User: Two chains to discuss.
Target, a YDG domain-containing protein from Selaginella moellendorffii: MWLNRVKYFGHVPGVEVGDVFHFRVELCIVGLHGHIQGGISWIGGDDNKWGEPVANSIVLSGGYEDDDSGERFVYHGAGGNHQNTARPGCYAQDQSLDRGNLALANAFLFQVPIRVIRGIESGFKKKSYRYDGLFRVTRYWDEVDGDGWTVYKFLVERKGMSFDKNEVAKNLRKYRTS
Starting binder, a 76-residue minibinder: DEENFEDLLDADEEDFPLTIEELEENLAVLEAFIRKLIAQMAQVPRGSPIYKMMSRNLRMWNFIKGILQRKLRAAQ

Backbone model:
Amino acid sequence: MWLNRVKYFGHVPGVEVGDVFHFRVELCIVGLHGHIQGGISWIGGDDNKWGEPVANSIVLSGGYEDDDSGERFVYHGAGGNHQNTARPGCYAQDQSLDRGNLALANAFLFQVPIRVIRGIESGFKKKSYRYDGLFRVTRYWDEVDGDGWTVYKFLVERKGMSFDKNEVAKNLRKYRTS
Amino acid sequence: DEENFEDLLDADEEDFPLTIEELEENLAVLEAFIRKLIAQMAQVPRGSPIYKMMSRNLRMWNFIKGILQRKLRAAQ
Repeated sequence: MWLNRVKYFGHVPGVEVGDVFHFRVELCIVGLHGHIQGGISWIGGDDNKWGEPVANSIVLSGGYEDDDSGERFVYHGAGGNHQNTARPGCYAQDQSLDRGNLALANAFLFQVPIRVIRGIESGFKKKSYRYDGLFRVTRYWDEVDGDGWTVYKFLVERKGMSFDKNEVAKNLRKYRTS
Repeated sequence: DEENFEDLLDADEEDFPLTIEELEENLAVLEAFIRKLIAQMAQVPRGSPIYKMMSRNLRMWNFIKGILQRKLRAAQ
């Protein structure tokens, strides 16, 4: 029996950390991520208590993120005519603080956990996706890249995250009922 | 009442663009899932709250399938 599981913050019932999927659409079907080609998924302002878009999951390109230790990494913002989020410096215009980038910034501002799904490359053209659990955006900023374009970056860290969905639900209820 | 699926759409931005082969594979997986959902709905009373929820989900998945089909046509 399905509910609209992509509308959840935190873990998705029935999906365990470490679970592996072979297709982006499977992430959508199980409710881990709401976009087939977009790296950032979010809950729109009409559907949450903050009235602003708030990110609840991201997909990583499989090892191109800066400073990726597995427990923290720098995630590159969306947009700027970038055809592959794993190749900084391929931008052809400024990124904007809207849609997914705004949603990630709001996930930082409101201290909301985000699901991280890692792309895993194995062999020619083979890609899998592993659910890596809950992280938090702990800082974001903008930079000017080597070609002069504005790009957004988000520091994402597992440290200090609770995997207890009751704790996440309690925090959300607090904001909804206040 | 019309559902708003905008927050479940692929954005115009394509962070991980799919190849033609990948689009075909993802579409096939989604179509198989839709068939399973339809079969499950046939076992649920049509007027029930659960059937209503499954029907909304089916409309959402058909909308997403349309997006994949459009992307596949555009790539060919």
Where does the binder sit?

Expert: On a patch built from the target's N-terminal loop (Met1 to Lys7), the helix around Arg24 to Ile29 and the loop from Gly34 to Gly39. The binder's first loop, roughly Asp7 to Leu18, runs along the Gly34 to Gly39 loop, with Asp10 bonding to its backbone. Helix 1 lies over target Phe23, Val25 and Ile29, and helix 2 reaches Cys28, Ile29 and Ile36. All of this is modelled: the structures are computed, and each change in binding is a prediction, not a measurement.

User: Start with F33H. Phe33, in helix 1 of the binder, lies against target Trp2 and Ile29. Is this mutation likely to hurt the interaction?

Expert: No, it should help; predicted binding improves, and F33H enters the template. His33 keeps Ile29 but gives up Trp2. Nearby, binder Leu30 now reaches Ile29 and Ile64 reaches Ile36, while Trp61 loses Cys28. A plausible reason is that a ring with some polar character suits this spot better than a purely greasy one.

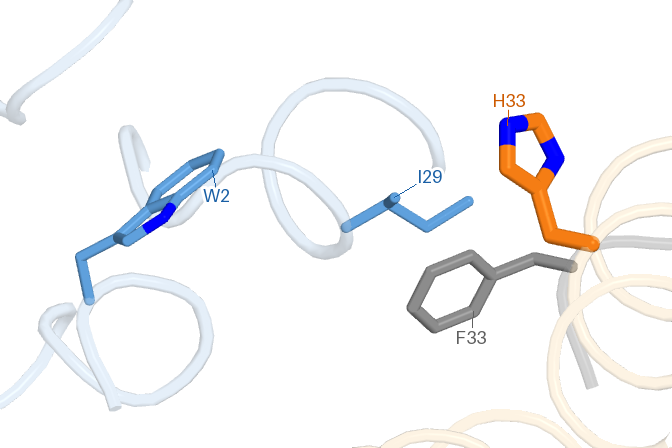
Close-up of F33H, with the old side chain in gray, the new one in orange and target residues Trp2 and Ile29 in blue. Each close-up shows one of several predicted models, with close polar atoms joined by dashes; the discussion ignores those that don't recur across predictions.

User: Next, E13Y. Glu13 is in the binder's first loop and only grazes target Gln37. Is the mutation bad news for binding?

Expert: Yes, very bad news by prediction, so the template stays as it was. The model can't place the variant reliably, which leaves no new contacts to read. Perhaps this stretch of loop has little room for a large aromatic ring.

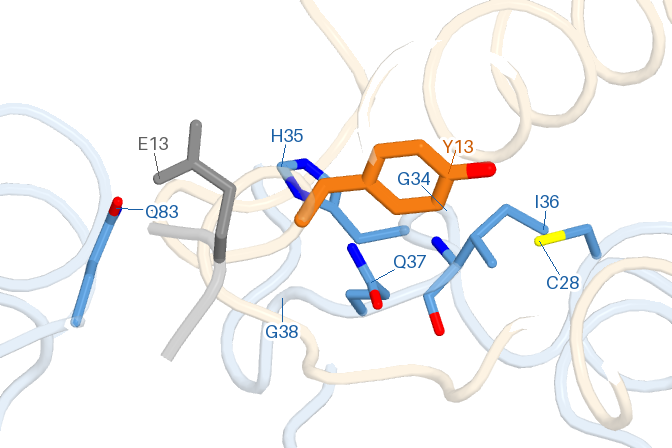
Close-up of E13Y, laid onto the earlier design's pose, near target residues Gln37, Gly38 and Gln83.

User: Back to position 33, where the template now has His against target Ile29. Does the H33Y variant lose or gain affinity?

Expert: Neither, as far as the prediction can tell, and the template keeps His33. Tyr33 also rests on Ile29. Elsewhere, binder Asp15 trades Gly38 for Ala78, and Ile64 lets go of Ile36. Tyrosine, like histidine, is an aromatic ring with a polar group, which may be why the two look interchangeable.

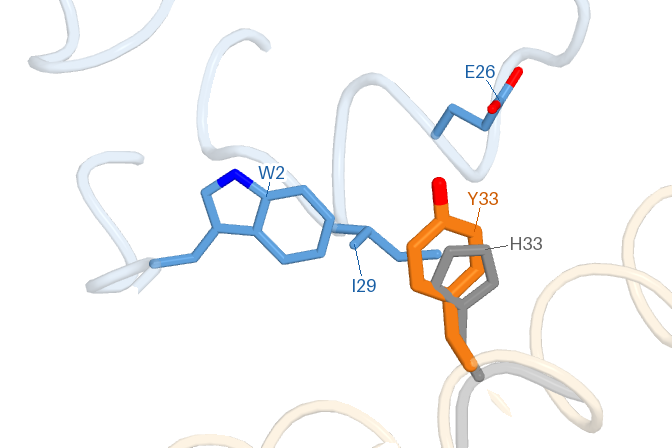
Close-up of H33Y with target residues Trp2, Glu26 and Ile29.

User: Now L30V. Leu30, in helix 1, touches target Val25 and Ile29. Is the mutation likely to hurt the interaction?

Expert: Yes, it is expected to hurt it badly, and the template is unchanged. Val30 still meets Val25 but no longer Ile29, and the whole pose shifts: binder Asp10 loses His35 and Phe16 loses Gly39. Valine is shorter than leucine, so it probably fills this greasy spot less well.

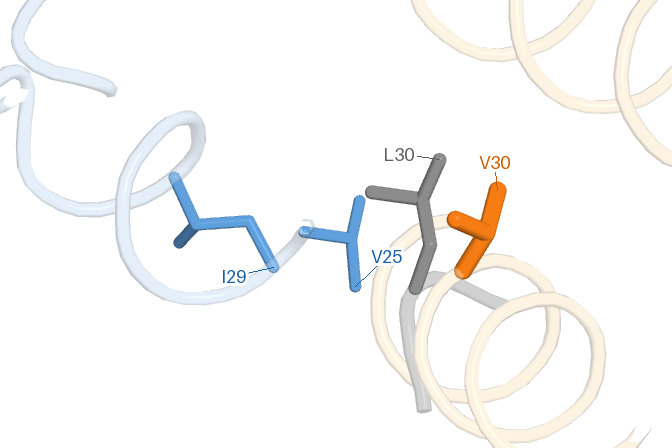
Close-up of L30V with target residues Val25 and Ile29.

User: What about D12T? Asp12 sits in the first loop and has no steady contact with the target. Is losing it bad news?

Expert: Yes, the predicted loss is large, and Asp12 stays in the template. The variant has no dependable pose, and since Asp12 touched nothing consistently, the contacts don't explain the result.

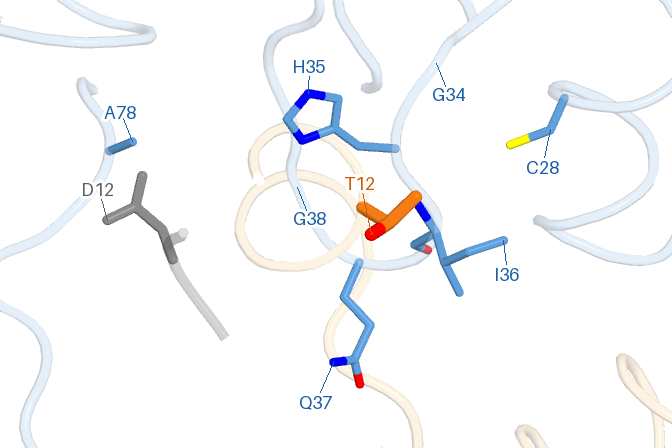
Close-up of D12T, laid onto the earlier design's pose, near target residues His35, Ile36 and Gln37.

User: The next step is V29L. Val29, in helix 1, lies against target Phe23 and Val25. Does the variant lose or gain affinity?

Expert: It loses a great deal, according to the prediction, so the template still has Val29. Leu29 keeps both contacts and adds Glu26, yet the pose shifts. Binder Leu30 comes away from Ile29 and Leu68 from Ile36. The larger side chain may push the helix out of its preferred position, costing more than it adds.

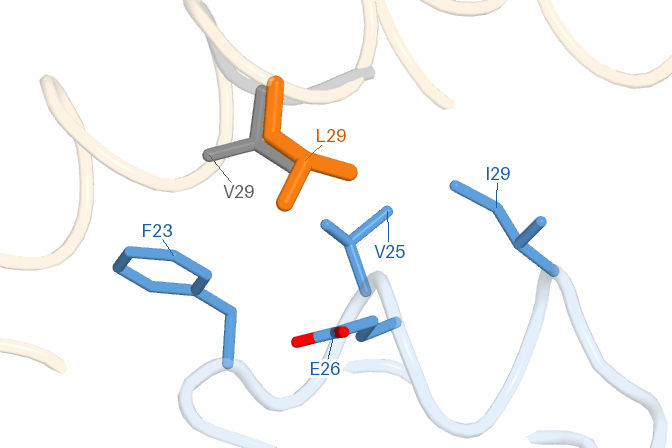
Close-up of V29L with target residues Phe23, Val25 and Glu26.

User: And L68Y? Leu68 is in helix 2 and covers target Ile36. Is the mutation likely to hurt the interaction?

Expert: Yes, severely, by prediction; the template doesn't change. Tyr68 holds Ile36 and also touches Val25, and binder Asp7 gains a salt bridge with Lys7. But the first loop suffers: Phe16 loses its backbone pairing with Gln37, and Asp15 its hydrogen bond to the Gly39 backbone. Tyrosine's extra bulk is a likely cause.

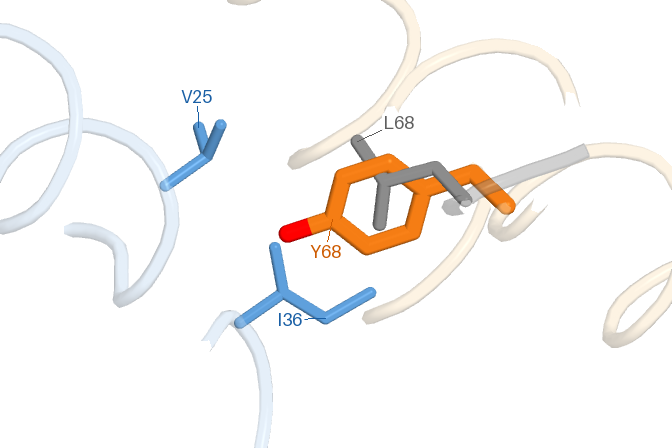
Close-up of L68Y with target residues Val25 and Ile36.

User: Two mutations together now: E13N/E14Q. Both residues are in the first loop, Glu13 skimming target Gln37 and Glu14 skimming His82 and Gln83. Is the pair bad news?

Expert: No, it's good news: predicted binding improves, and both mutations join the template. Asn13 settles against Gly38, while Gln14 finds no steady partner. Farther off, binder Glu3 and Asp7 form salt bridges with Lys7, and Arg56 meets Leu3. Removing two negative charges from a very acidic loop may help, but the pair can't show which mutation matters.

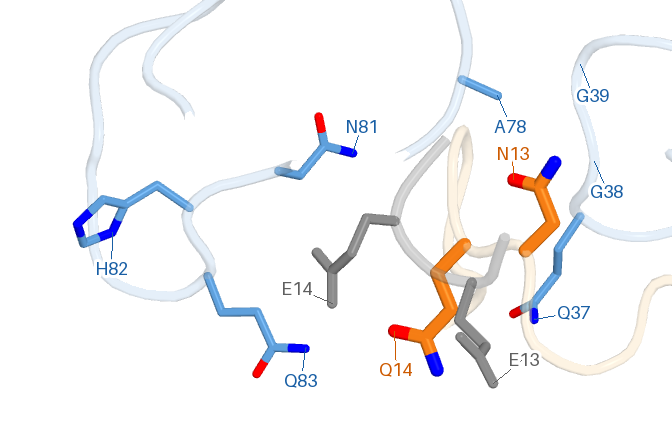
Close-up of E13N/E14Q with target residues Gln37, Gly38, His82 and Gln83.

User: On that template, consider N57L. Asn57, in helix 2, has a side-chain hydrogen bond to the backbone of target Trp2. Does the variant lose or gain affinity?

Expert: It loses heavily in the prediction, and Asn57 remains. Leu57 rests on Leu3 instead, and the salt bridge between binder Glu3 and Lys7 disappears, as does Arg56's contact with Leu3. Leucine's side chain can't form hydrogen bonds, so greasy contact probably doesn't repay the lost polar one.

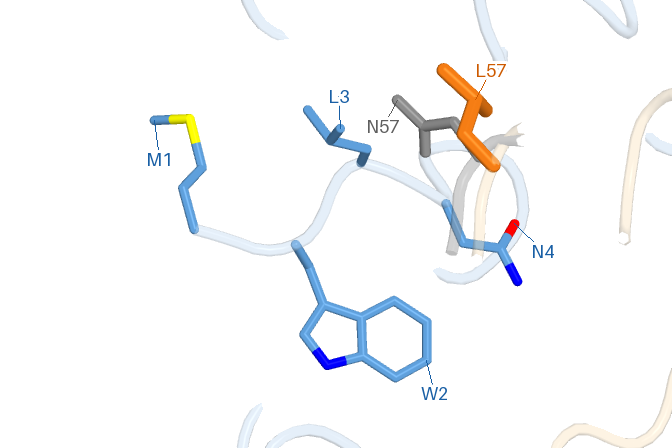
Close-up of N57L with target residues Trp2, Leu3 and Asn4.

User: Then L18A. Leu18 ends the first loop; its backbone bonds to target Gln37 and its side chain lies on the same residue. Is this likely to hurt?

Expert: Yes, the predicted harm is large, and Leu18 stays. No reliable pose emerges for the variant. Alanine is much smaller, so it probably gives up most of the side chain's cover over Gln37.

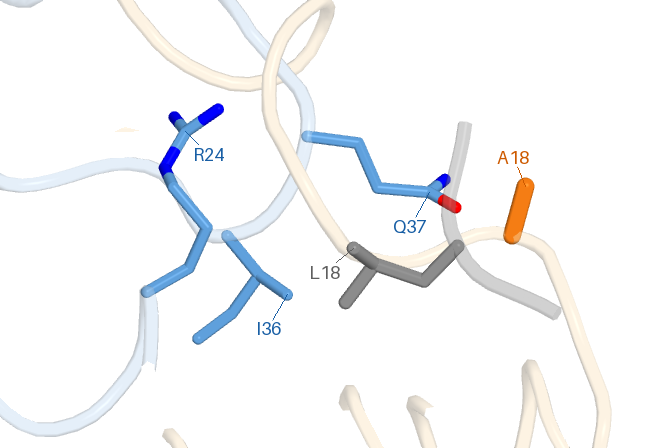
Close-up of L18A, laid onto the earlier design's pose, near target residues Ile36 and Gln37.

User: Now W61F. Trp61, in helix 2, touches target Ile29. Is swapping it bad news?

Expert: No, the prediction is favorable, and F61 becomes part of the template. Phe61 keeps Ile29, while other binder residues pick up contacts: Asp7 with Gly44, Asn57 with Asn4 and Met60 with Val6. The smaller ring may let its neighbors sit closer.

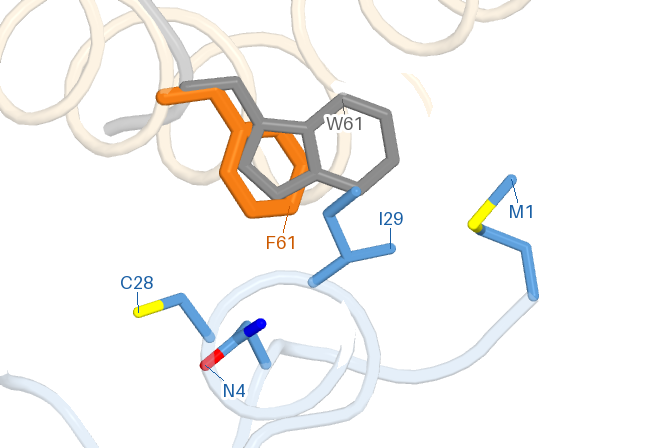
Close-up of W61F with target residues Asn4, Cys28 and Ile29.

User: With Phe61 in place, L18A comes up again. Leu18 still has its backbone bond and side-chain contact with target Gln37. Does the variant now lose or gain affinity?

Expert: It again loses a lot in the prediction, with no trustworthy pose, and the template holds. The new neighbor in helix 2 doesn't rescue it, which fits the idea that alanine is simply too small here.

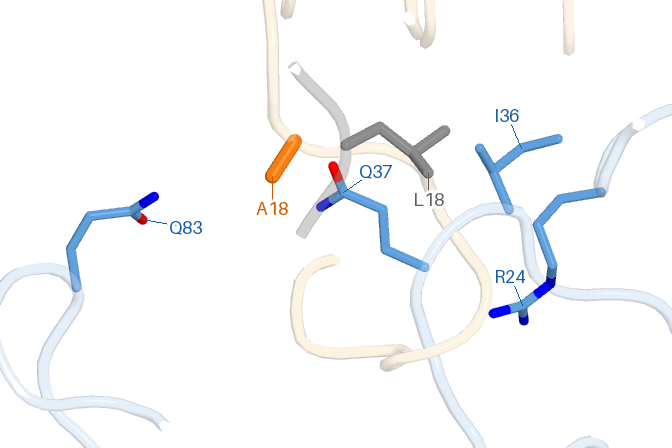
Close-up of L18A on the Phe61 template, laid onto the earlier design's pose, near target residues Ile36, Gln37 and Gln83.

User: Another pair: L30R/L68I. Leu30 touches target Val25 and Ile29, and Leu68 touches Ile36. Is the pair likely to hurt the interaction?

Expert: Yes, very much so by prediction, and neither is carried forward. Neither new residue can be placed with confidence. Arg30 would bring a positive charge to a greasy spot, a likely problem, but the pair doesn't separate its effect from that of Ile68.

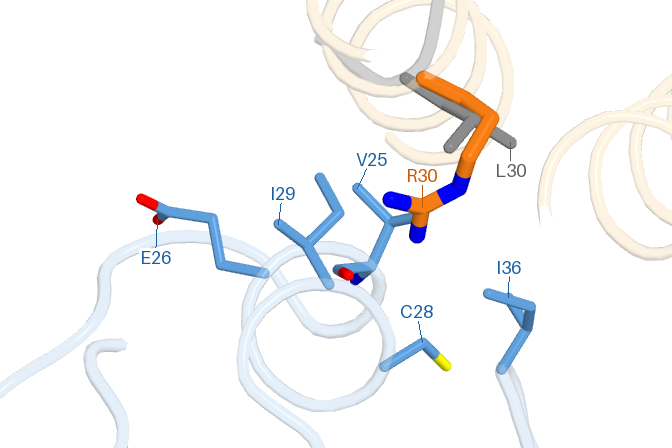
Close-up of L30R, laid onto the earlier design's pose, near target residues Val25, Ile29 and Ile36.

User: Leu18 once more, this time L18Q, with the same contacts to target Gln37 at stake. Bad news?

Expert: Yes, predicted binding drops sharply, and the template keeps Leu18. The pose is again unreliable. Glutamine is closer to leucine in size but polar, so the spot seems to need greasiness as well as bulk.

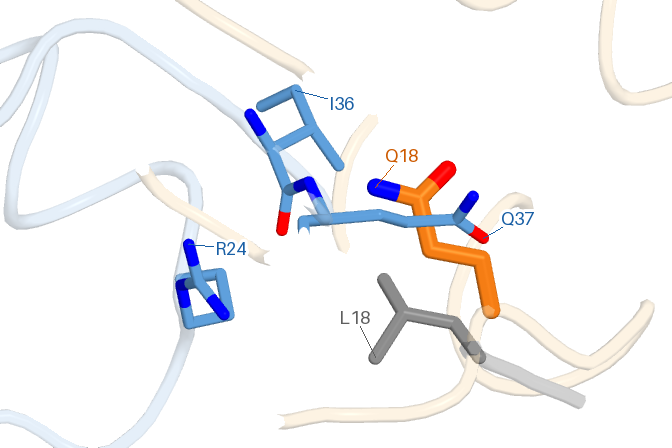
Close-up of L18Q, laid onto the earlier design's pose, near target residues Ile36 and Gln37.

User: Next, D10E/L30M. Asp10, in the first loop, lies against target His35, and its side chain bonds to the backbone of Ile36, Gln37 and Gly38. Leu30 covers Val25 and Ile29. Does the pair lose or gain affinity?

Expert: It loses strongly in the prediction, and the template is untouched. No firm pose is found. Glutamate keeps the charge but is longer, which may upset that set of bonds; still, the loss can't be assigned to either mutation.

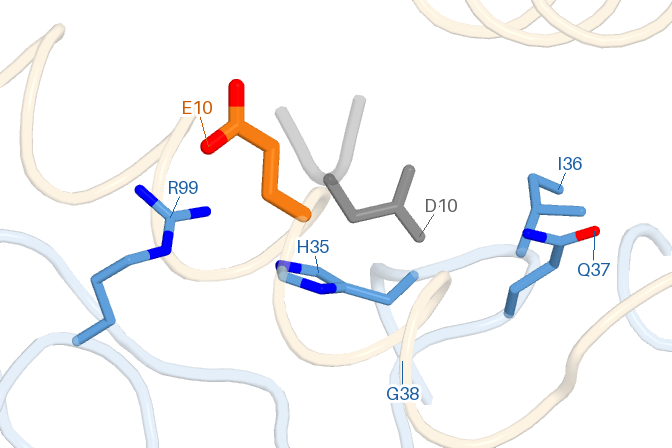
Close-up of D10E, laid onto the earlier design's pose, near target residues His35, Ile36, Gln37 and Gly38.

User: And L18P/R56K? Leu18 has its usual contacts with target Gln37. Arg56, in helix 2, rests on Leu3 and its side chain bonds to the backbone of Asn4. Is this likely to hurt?

Expert: Yes, the expected damage is large, and both original residues stay. The pose can't be trusted. Proline is rigid and lacks leucine's longer greasy side chain, a plausible problem, though the share due to Lys56 is unknown.

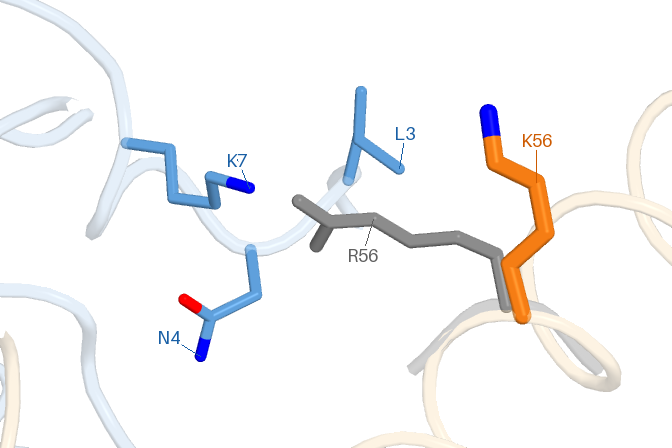
Close-up of R56K, laid onto the earlier design's pose, near target residues Leu3, Asn4 and Lys7.

User: Then M60L. Met60, in helix 2, touches target Asn4 and Val6. Is it bad news?

Expert: Neither good nor bad, by prediction, so Met60 stays. Leu60 keeps both contacts. Around it, binder Glu3 swaps Lys7 for Arg176, Phe5 gains Lys7, and Ile64 loses Cys28. Both side chains are greasy and similar in size, which probably explains the tie.

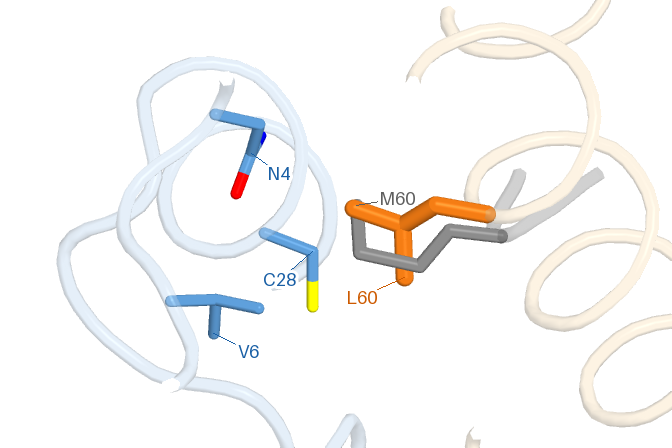
Close-up of M60L with target residues Asn4, Val6 and Cys28.

User: So which design comes out best?

Expert: The template as it now stands, carrying F33H, E13N, E14Q and W61F. Its predicted binding is far better than the starting design's.
Best design: DEENFEDLLDADNQDFPLTIEELEENLAVLEAHIRKLIAQMAQVPRGSPIYKMMSRNLRMFNFIKGILQRKLRAAQ

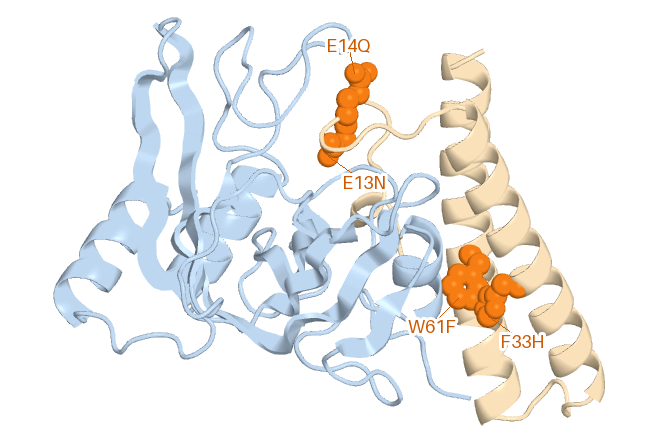
The whole complex, with the target in pale blue, the binder in pale orange and the side chains that differ from the start as orange spheres.

User: What does this target want from a binder?

Expert: The predictions favor a greasy core of exact size. Leu30 belongs over target Val25 and Ile29, since valine alone fails; Val29 belongs against Phe23 and Val25, since leucine fails. Leu68 suits Ile36 better than tyrosine; isoleucine was seen only in a failed pair. Leu18 covers Gln37, where alanine and glutamine both fail alone and proline fails alongside R56K.

Around that core, polar groups matter. Asn57 bonds to the target's N-terminal loop and shouldn't become leucine. Asp10 bonds to the backbone of Ile36 to Gly38 and is best kept, though its only test came with L30M. Keep Asp12 too, for reasons the contacts don't reveal. In the first loop, Asn13 and Gln14 are favored together over two glutamates, and tyrosine at 13 is to be avoided.

Some positions are more forgiving. At 33, histidine or tyrosine serves equally well, with histidine ahead of phenylalanine. At 61, phenylalanine beats tryptophan over Ile29, and at 60, methionine and leucine are predicted to be equivalent. Overall, avoid added bulk at 29 and 68, and lost bulk at 18 and 30.